Client: The target is an HNH endonuclease from Cytophagales, possibly just one domain: MPIDLKLYHPKWSLISRLVRYRRAGNKCEWCGAPNGQVVARGTGRDAGTYMLSGGQVFDATNGKALGRRDNYVARAHVKIILTVAHLDQDPGHNRFHNLAALCQRCHLNYDRWDNYRRRFHKGQFSLAL

The starting minibinder is: MSQEEALEELDELMREPGRLQKSVRERARELKEENPDPSEPKQAFMMARMQTKALAEYEDPLERLLNAIR

The predicted pose of the binder on its target:
Amino acid sequence: MPIDLKLYHPKWSLISRLVRYRRAGNKCEWCGAPNGQVVARGTGRDAGTYMLSGGQVFDATNGKALGRRDNYVARAHVKIILTVAHLDQDPGHNRFHNLAALCQRCHLNYDRWDNYRRRFHKGQFSLAL
Amino acid sequence: MSQEEALEELDELMREPGRLQKSVRERARELKEENPDPSEPKQAFMMARMQTKALAEYEDPLERLLNAIR
Repeated sequence: MPIDLKLYHPKWSLISRLVRYRRAGNKCEWCGAPNGQVVARGTGRDAGTYMLSGGQVFDATNGKALGRRDNYVARAHVKIILTVAHLDQDPGHNRFHNLAALCQRCHLNYDRWDNYRRRFHKGQFSLAL
Repeated sequence: MSQEEALEELDELMREPGRLQKSVRERARELKEENPDPSEPKQAFMMARMQTKALAEYEDPLERLLNAIR
């Protein structure tokens, strides 16, 4: 028996860990925010970015390195918690292309667009999913 | 098979999807530089579409692993 299921979490727990730790490398797959670390979320002139404790700044949507910024204007400091999203919103569809390990912000942004799209195109299935 | 051996097989199966996902992120950065102002929710949707397309034809290691432990 290669895996003793009694010693591991349910099947979803294994899938979630594989995506978060193995595929994603313990970072948000879209913006690169590091799981378990506290980052600053920018506002004002730093809106749409996040800053790590070492002072490096990144784009909050795609993770592009933006260098260091003097006097970073933080809206909040938040602990990054990765969760795995089902992109077509079907929890039974556990294929790698349908799963993304996302920080809270990327997850919320996707949910906001998905909610908007569904209200606008009631009854239509997503083309990407 | 030991847990250690199973994890090593899993790491091999995960290597290509990880490279593909990284390339999706790099492509998203290029698109934003070309067309800077889509809203963040729209950018998230574009990421989801690119990920789905890039990974759709790749053999899914999760299904193989889950079948092996049945």

Where do they meet?

Consultant: Two binder helices cover a site that includes the target's Leu18, Trp30, Phe96, His97 and Trp113, along with Arg22, Arg23, Arg95, Arg105 and Arg112. All structures and binding effects here are computed, not measured. Each trial modifies the parent, the best design so far.

Client: R25T, E40D, L55W and P61H together: good idea or bad idea for binding?

Consultant: Bad idea; predicted binding drops sharply. In the parent, Arg25 hydrogen-bonds to the target's Glu29 backbone, Glu40 pairs with target Arg105, and Leu55 and Pro61 rest on target His97 and Phe96. The variant has no reliable pose, and no single mutation can be blamed.

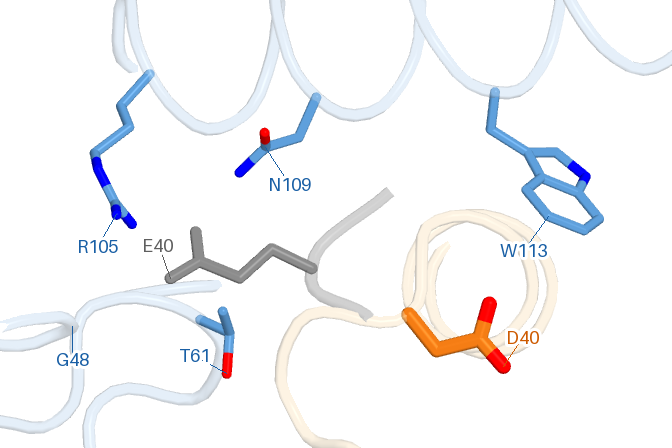
E40D on the parent's pose near target Arg105 and Asn109, with the old side chain gray, the new one orange and target residues blue. Only one of the repeated predictions is pictured each time, with dashes for its possible hydrogen bonds; the text goes by what most predictions agree on, which may be fewer bonds.

Client: With A28M, does the binder become less sticky?

Consultant: Yes, less sticky in the prediction. Ala28, in the first helix, only grazes target Asn62. Methionine may be too bulky there, but no dependable pose shows why.

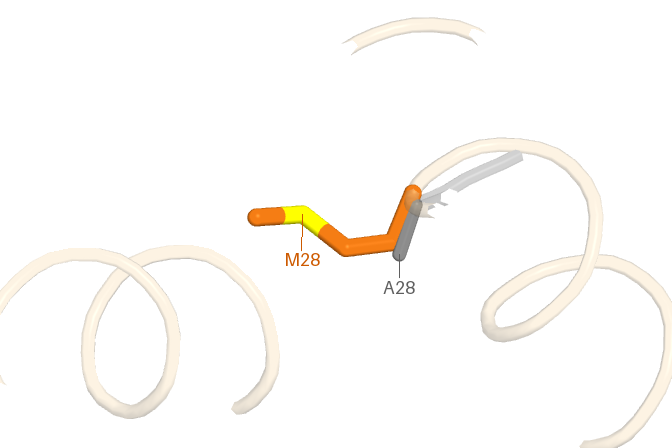
A28M, with no target residue close enough to draw.

Client: Are Q21M and P41E tolerated without loss of affinity?

Consultant: Yes, and predicted affinity improves greatly, making this the new parent. Pro41 lay against target Arg112 and Trp113; Glu41 keeps the tryptophan contact, reaches Asn109 and forms a salt bridge with Arg112. Met21 only brushes target Glu29, where glutamine packed. The charge pair is a plausible cause, though neither mutation is tested alone.

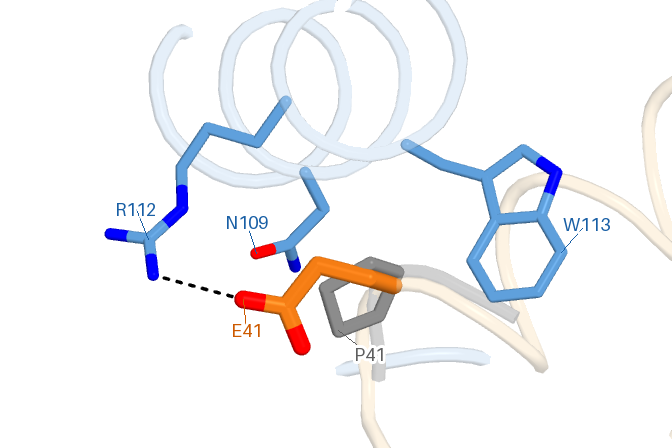
P41E beside target Asn109, Arg112 and Trp113.

Client: Explain what F45G does to binding.

Consultant: It leaves predicted binding about unchanged, so the parent stays. Removing this second-helix ring nearly eliminates its contact with target Trp113, suggesting that the contact is dispensable.

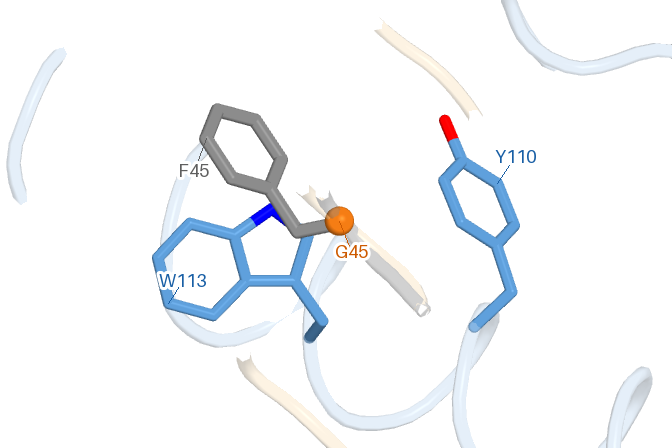
F45G near target Tyr110 and Trp113.

Client: Is Q51F a gain-of-affinity substitution?

Consultant: No, it greatly reduces predicted affinity, leaving no credible pose. Gln51, midway along the second helix, hydrogen-bonds to target Trp30 and the backbone around Leu99. Phenylalanine cannot make those bonds and may crowd the site.

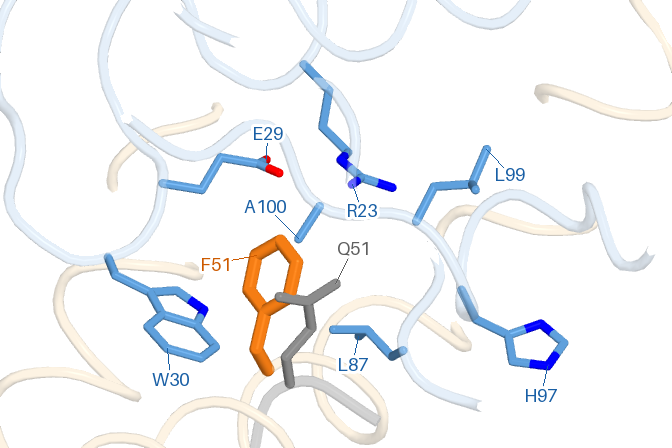
Q51F among target Trp30, Leu87, His97 and Leu99.

Client: M14S, R29W, M47Y and A48W: good idea or bad?

Consultant: Bad; modelled binding falls steeply, with no trustworthy pose. The parent's Ala48 nestles against target Trp30, Leu87 and Tyr110, where tryptophan probably cannot fit. But the mutations also disturb Met14 on target Leu18 and Phe96, Arg29 on target Asn62 and Met47 on target Trp30.

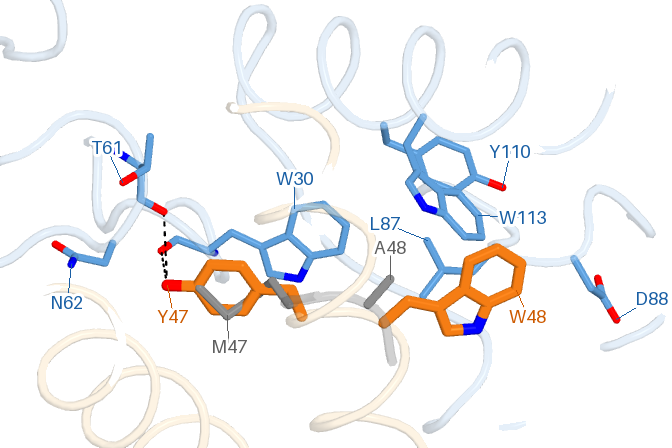
A48W and M47Y near target Trp30, Asn62, Leu87 and Tyr110.

Client: Does Q43W make the binder less sticky?

Consultant: No, it is predicted to be about equally sticky, and we keep the parent. Gln43 hydrogen-bonds to target Thr61. Tryptophan bonds to that residue's backbone and covers target Asn62, which binder Met47 stops touching, perhaps an even trade.

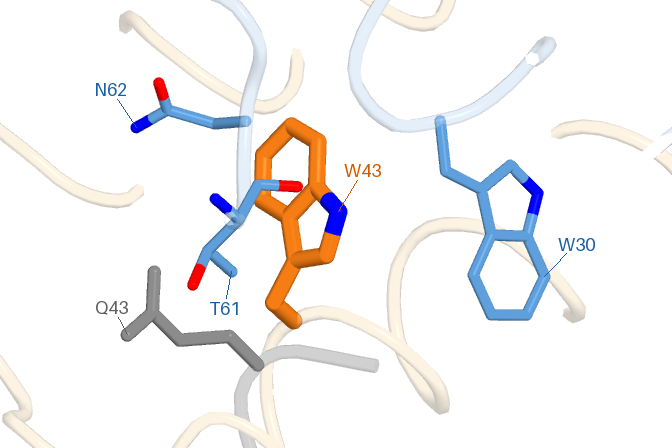
Q43W beside target Trp30, Thr61 and Asn62.

Client: Are M21G and F45L tolerated?

Consultant: No, much predicted affinity is lost, along with any convincing pose. Met21 lightly touches target Arg23, Glu29 and Trp30, while Phe45 meets target Trp113. Since position 45 accepts glycine, I suspect Gly21 loosens the first helix, though leucine could contribute.

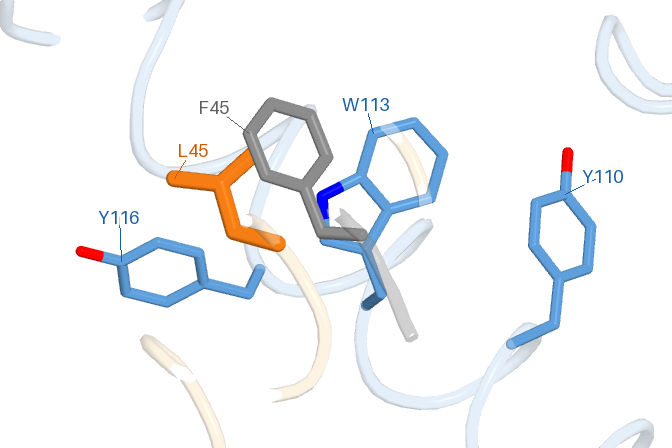
F45L near target Tyr110, Trp113 and Tyr116.

Client: Explain what E40D does by itself.

Consultant: Computed binding barely moves, and the parent stands. The shorter acid keeps the salt bridge to target Arg105 but loses the hydrogen bond to Asn109, which seems to matter little.

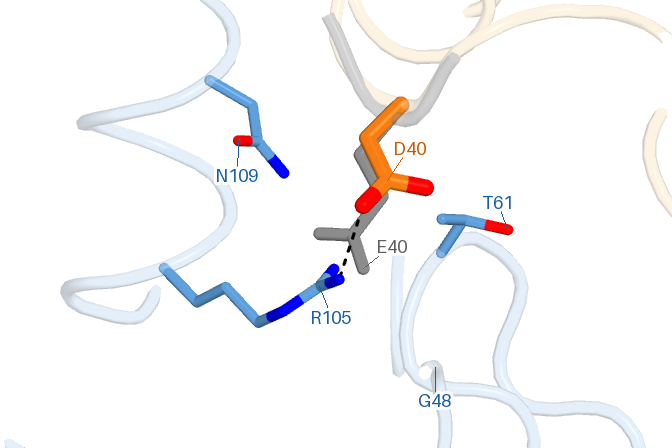
E40D near target Thr61, Arg105 and Asn109.

Client: Do R25I, M47R, Y58V and I69M together gain affinity?

Consultant: No, predicted affinity plunges and the pose becomes uncertain. Ile25 cannot reproduce arginine's bond to the target's Glu29 backbone, and Arg47 puts charge where methionine covered target Trp30. Either could hurt. The parent's Tyr58 has no steady contact, and its Ile69 bonds to target Lys11 through the backbone.

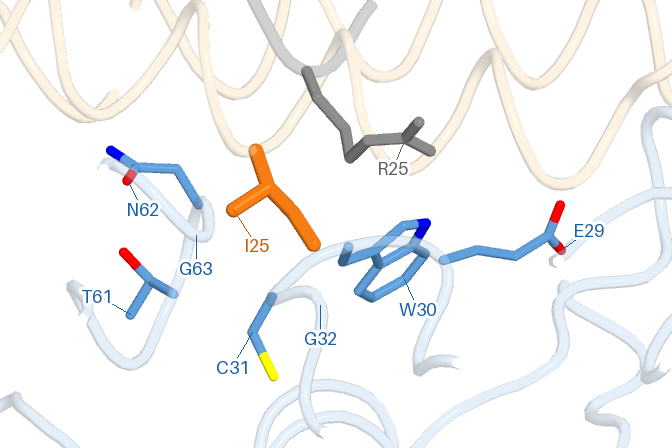
R25I on the parent's pose near target Glu29, Trp30 and Asn62.

Client: M21R, A44Q, L66Y and I69M: good or bad for binding?

Consultant: Bad; predicted binding is far weaker, with no settled pose. Ala44 fits against target Trp30, Asn109 and Tyr110, and Leu66 against target Leu14 and Ile15, so larger residues may clash. Arg21 might also be repelled by target Arg23. These effects cannot be separated from I69M or each other.

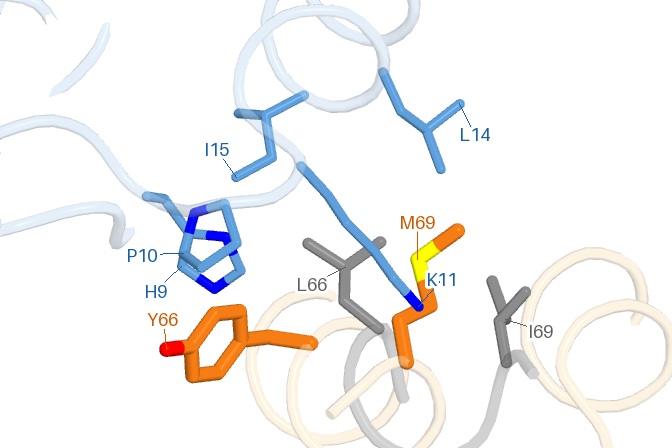
L66Y and I69M on the parent's pose near target Lys11, Leu14 and Ile15.

Client: With D11I and K42E, is the binder less sticky?

Consultant: Yes, much less in the prediction, and no reliable pose emerges. Ile11 gives up aspartate's salt bridge to target Arg22, while Glu42 reverses the charge of a lysine lying on target Trp113. This trial cannot say which matters.

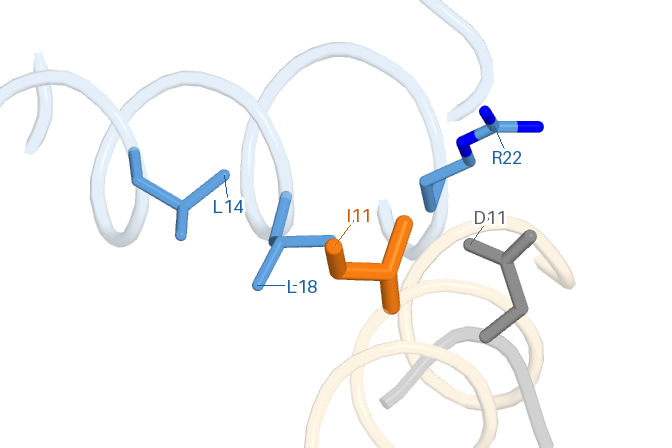
D11I on the parent's pose near target Leu14, Leu18 and Arg22.

Client: Is E40L tolerated?

Consultant: Yes, with predicted affinity essentially unchanged, so the parent remains. Leucine only skims target Arg105 and Asn109, losing glutamate's salt bridge and hydrogen bond. Position 40 apparently needs no acid.

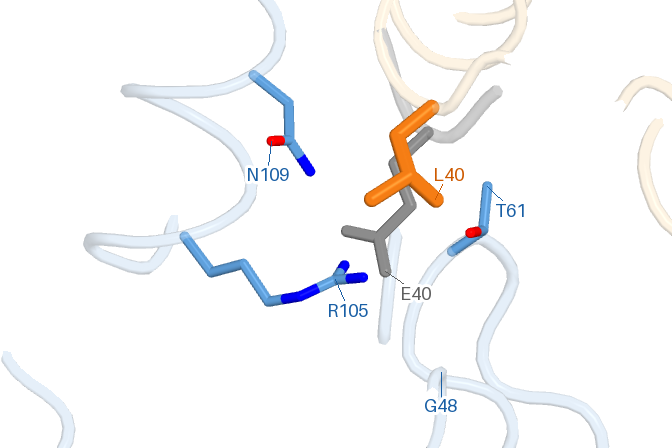
E40L near target Thr61, Arg105 and Asn109.

Client: Explain what L7I, K32Q, E59D and E63Q do.

Consultant: They enhance predicted binding and become part of the parent. Glu59 had no steady contact, whereas the shorter Asp59 pairs with target Arg95 and hydrogen-bonds to His97's side chain and backbone. Gln63 newly meets target Arg95 too. Gln32 forfeits lysine's salt bridge to the target's own Asp59, and position 7 stays off the interface. The new polar network probably helps, but the credit belongs to the group.

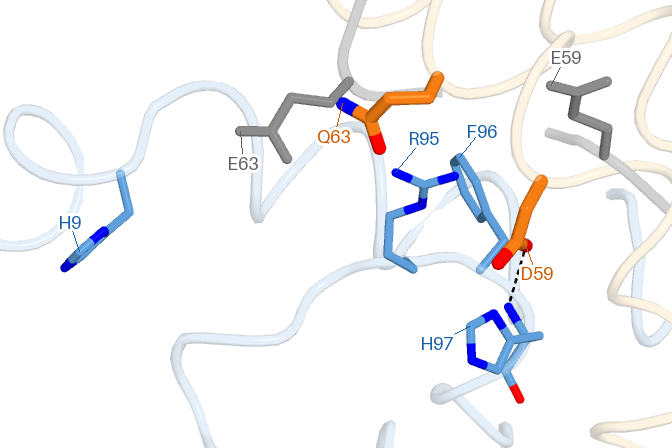
E59D and E63Q near target Arg95, Phe96 and His97.

Client: Is P17Q a gain-of-affinity substitution?

Consultant: Yes, predicted affinity improves, and it is carried forward. Proline merely leaned on target Arg23; glutamine keeps that contact and adds a hydrogen bond, its amide suiting arginine's donor groups. It may also steady the first helix.

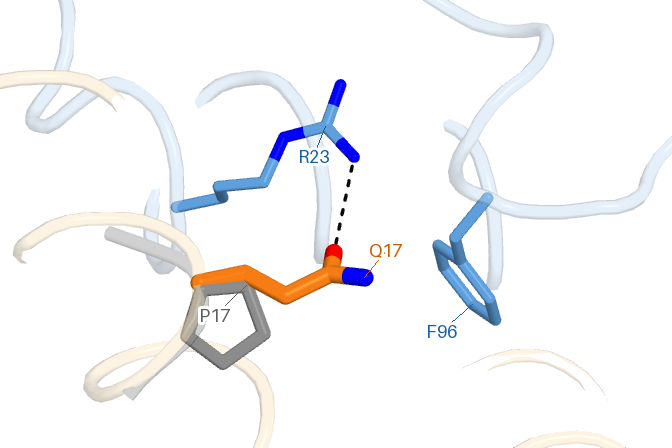
P17Q beside target Arg23 and Phe96.

Client: E41D, M47L, L62V and L66R: good idea or bad?

Consultant: Bad; computed binding drops heavily. Asp41, Leu47 and Val62 retain contact with target Arg112, Trp30 and Phe96, respectively, though Asp41 no longer reaches target Asn109. Arg66 loses leucine's hold on target Lys11, Leu14 and Ile15, and binder Asp60 and Gln63 lose interactions with target Arg95. That end of the interface seems to loosen.

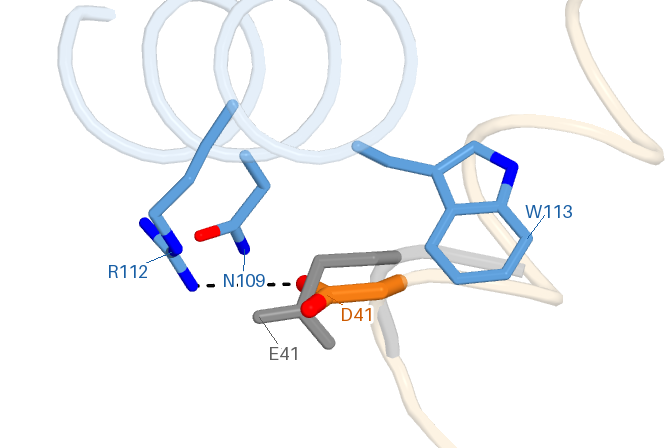
E41D near target Asn109, Arg112 and Trp113.

Client: Do D11I, M14L, E40P and Q51H make it less sticky?

Consultant: No, it is predicted to be stickier, giving a new parent. His51 preserves glutamine's hydrogen bonds to target Trp30 and the Leu99 backbone while adding packing on Leu87 and Ala100. Unlike phenylalanine, this ring is polar, which may explain the fit, though it is not tested alone. Leu14 still covers target Leu18 and Phe96. Ile11 and Pro40 shed salt bridges to target Arg22 and Arg105, so the earlier D11I and K42E loss may reflect Glu42 or the different parent.

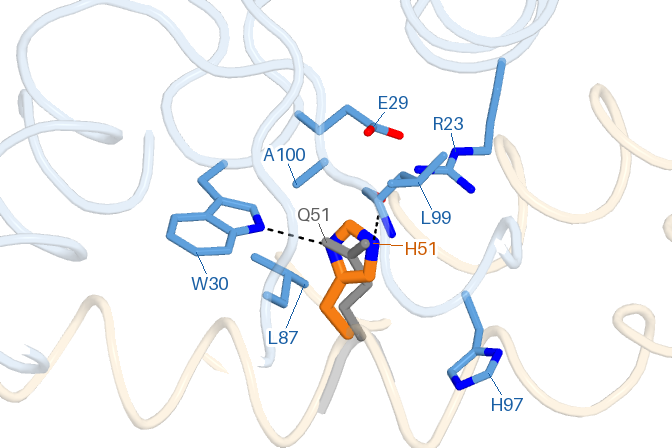
Q51H among target Trp30, Leu87, Leu99 and Ala100.

Client: Are L62K and L66A tolerated?

Consultant: No, predicted affinity is lost. The leucines at the second helix's far end rest on target Phe96 and Ile15, and neither replacement keeps a steady contact. Charged lysine and small alanine are probably poor covers for these hydrophobic residues.

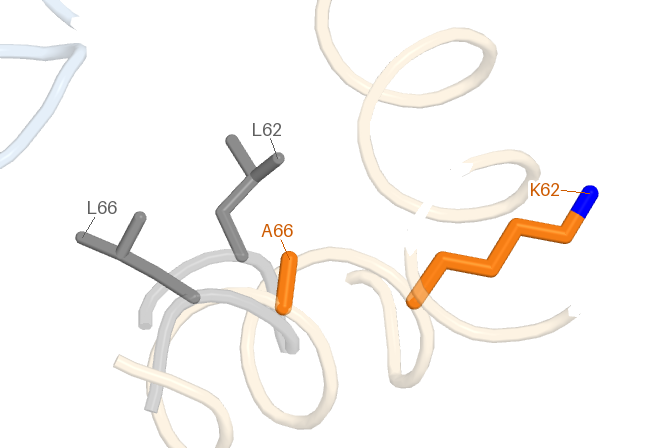
L62K and L66A, with the parent laid onto the new pose and no target residue close enough to draw.

Client: Which design is best overall?

Consultant: The one combining L7I, D11I, M14L, P17Q, Q21M, K32Q, E40P, P41E, Q51H, E59D and E63Q. It has a confidently modelled interface and is predicted to bind far better than the start.

Its sequence is: MSQEEAIEELIELLREQGRLMKSVRERARELQEENPDPSPEKQAFMMARMHTKALAEYDDPLQRLLNAIR

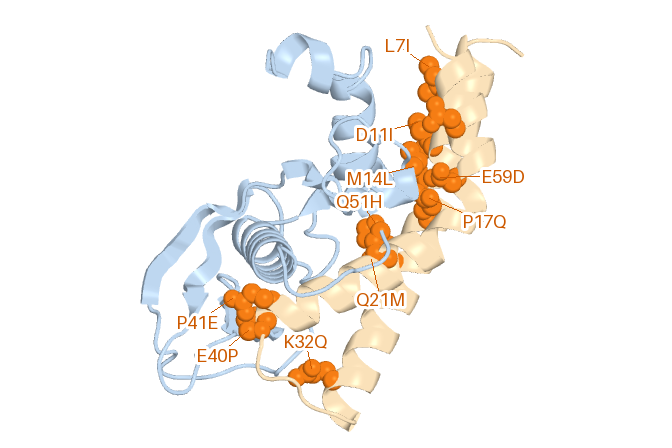
The final complex, with the target pale blue, the binder pale orange and side chains changed from the start as orange spheres.

Client: What does this target want from a binder?

Consultant: The predictions favor a hydrogen-bonding residue at binder position 51, histidine or glutamine, facing target Trp30 and Leu99, and glutamine at 17 for target Arg23. Less directly, since these mutations come in groups, they favor small alanines at 44 and 48, Arg25 against the target's Glu29 backbone, and leucines at 62 and 66 over target Phe96 and Ile15. They also favor acids at 41 and 59, near target Arg112 and Arg95, although the final model does not retain Glu41's salt bridge.

Binder positions 40, 43 and 45 tolerate substantial changes. The predictions argue against phenylalanine at 51 and methionine at 28, and more tentatively against glycine at 21, bulk at 44 or 48, and charged or undersized residues at 62 and 66.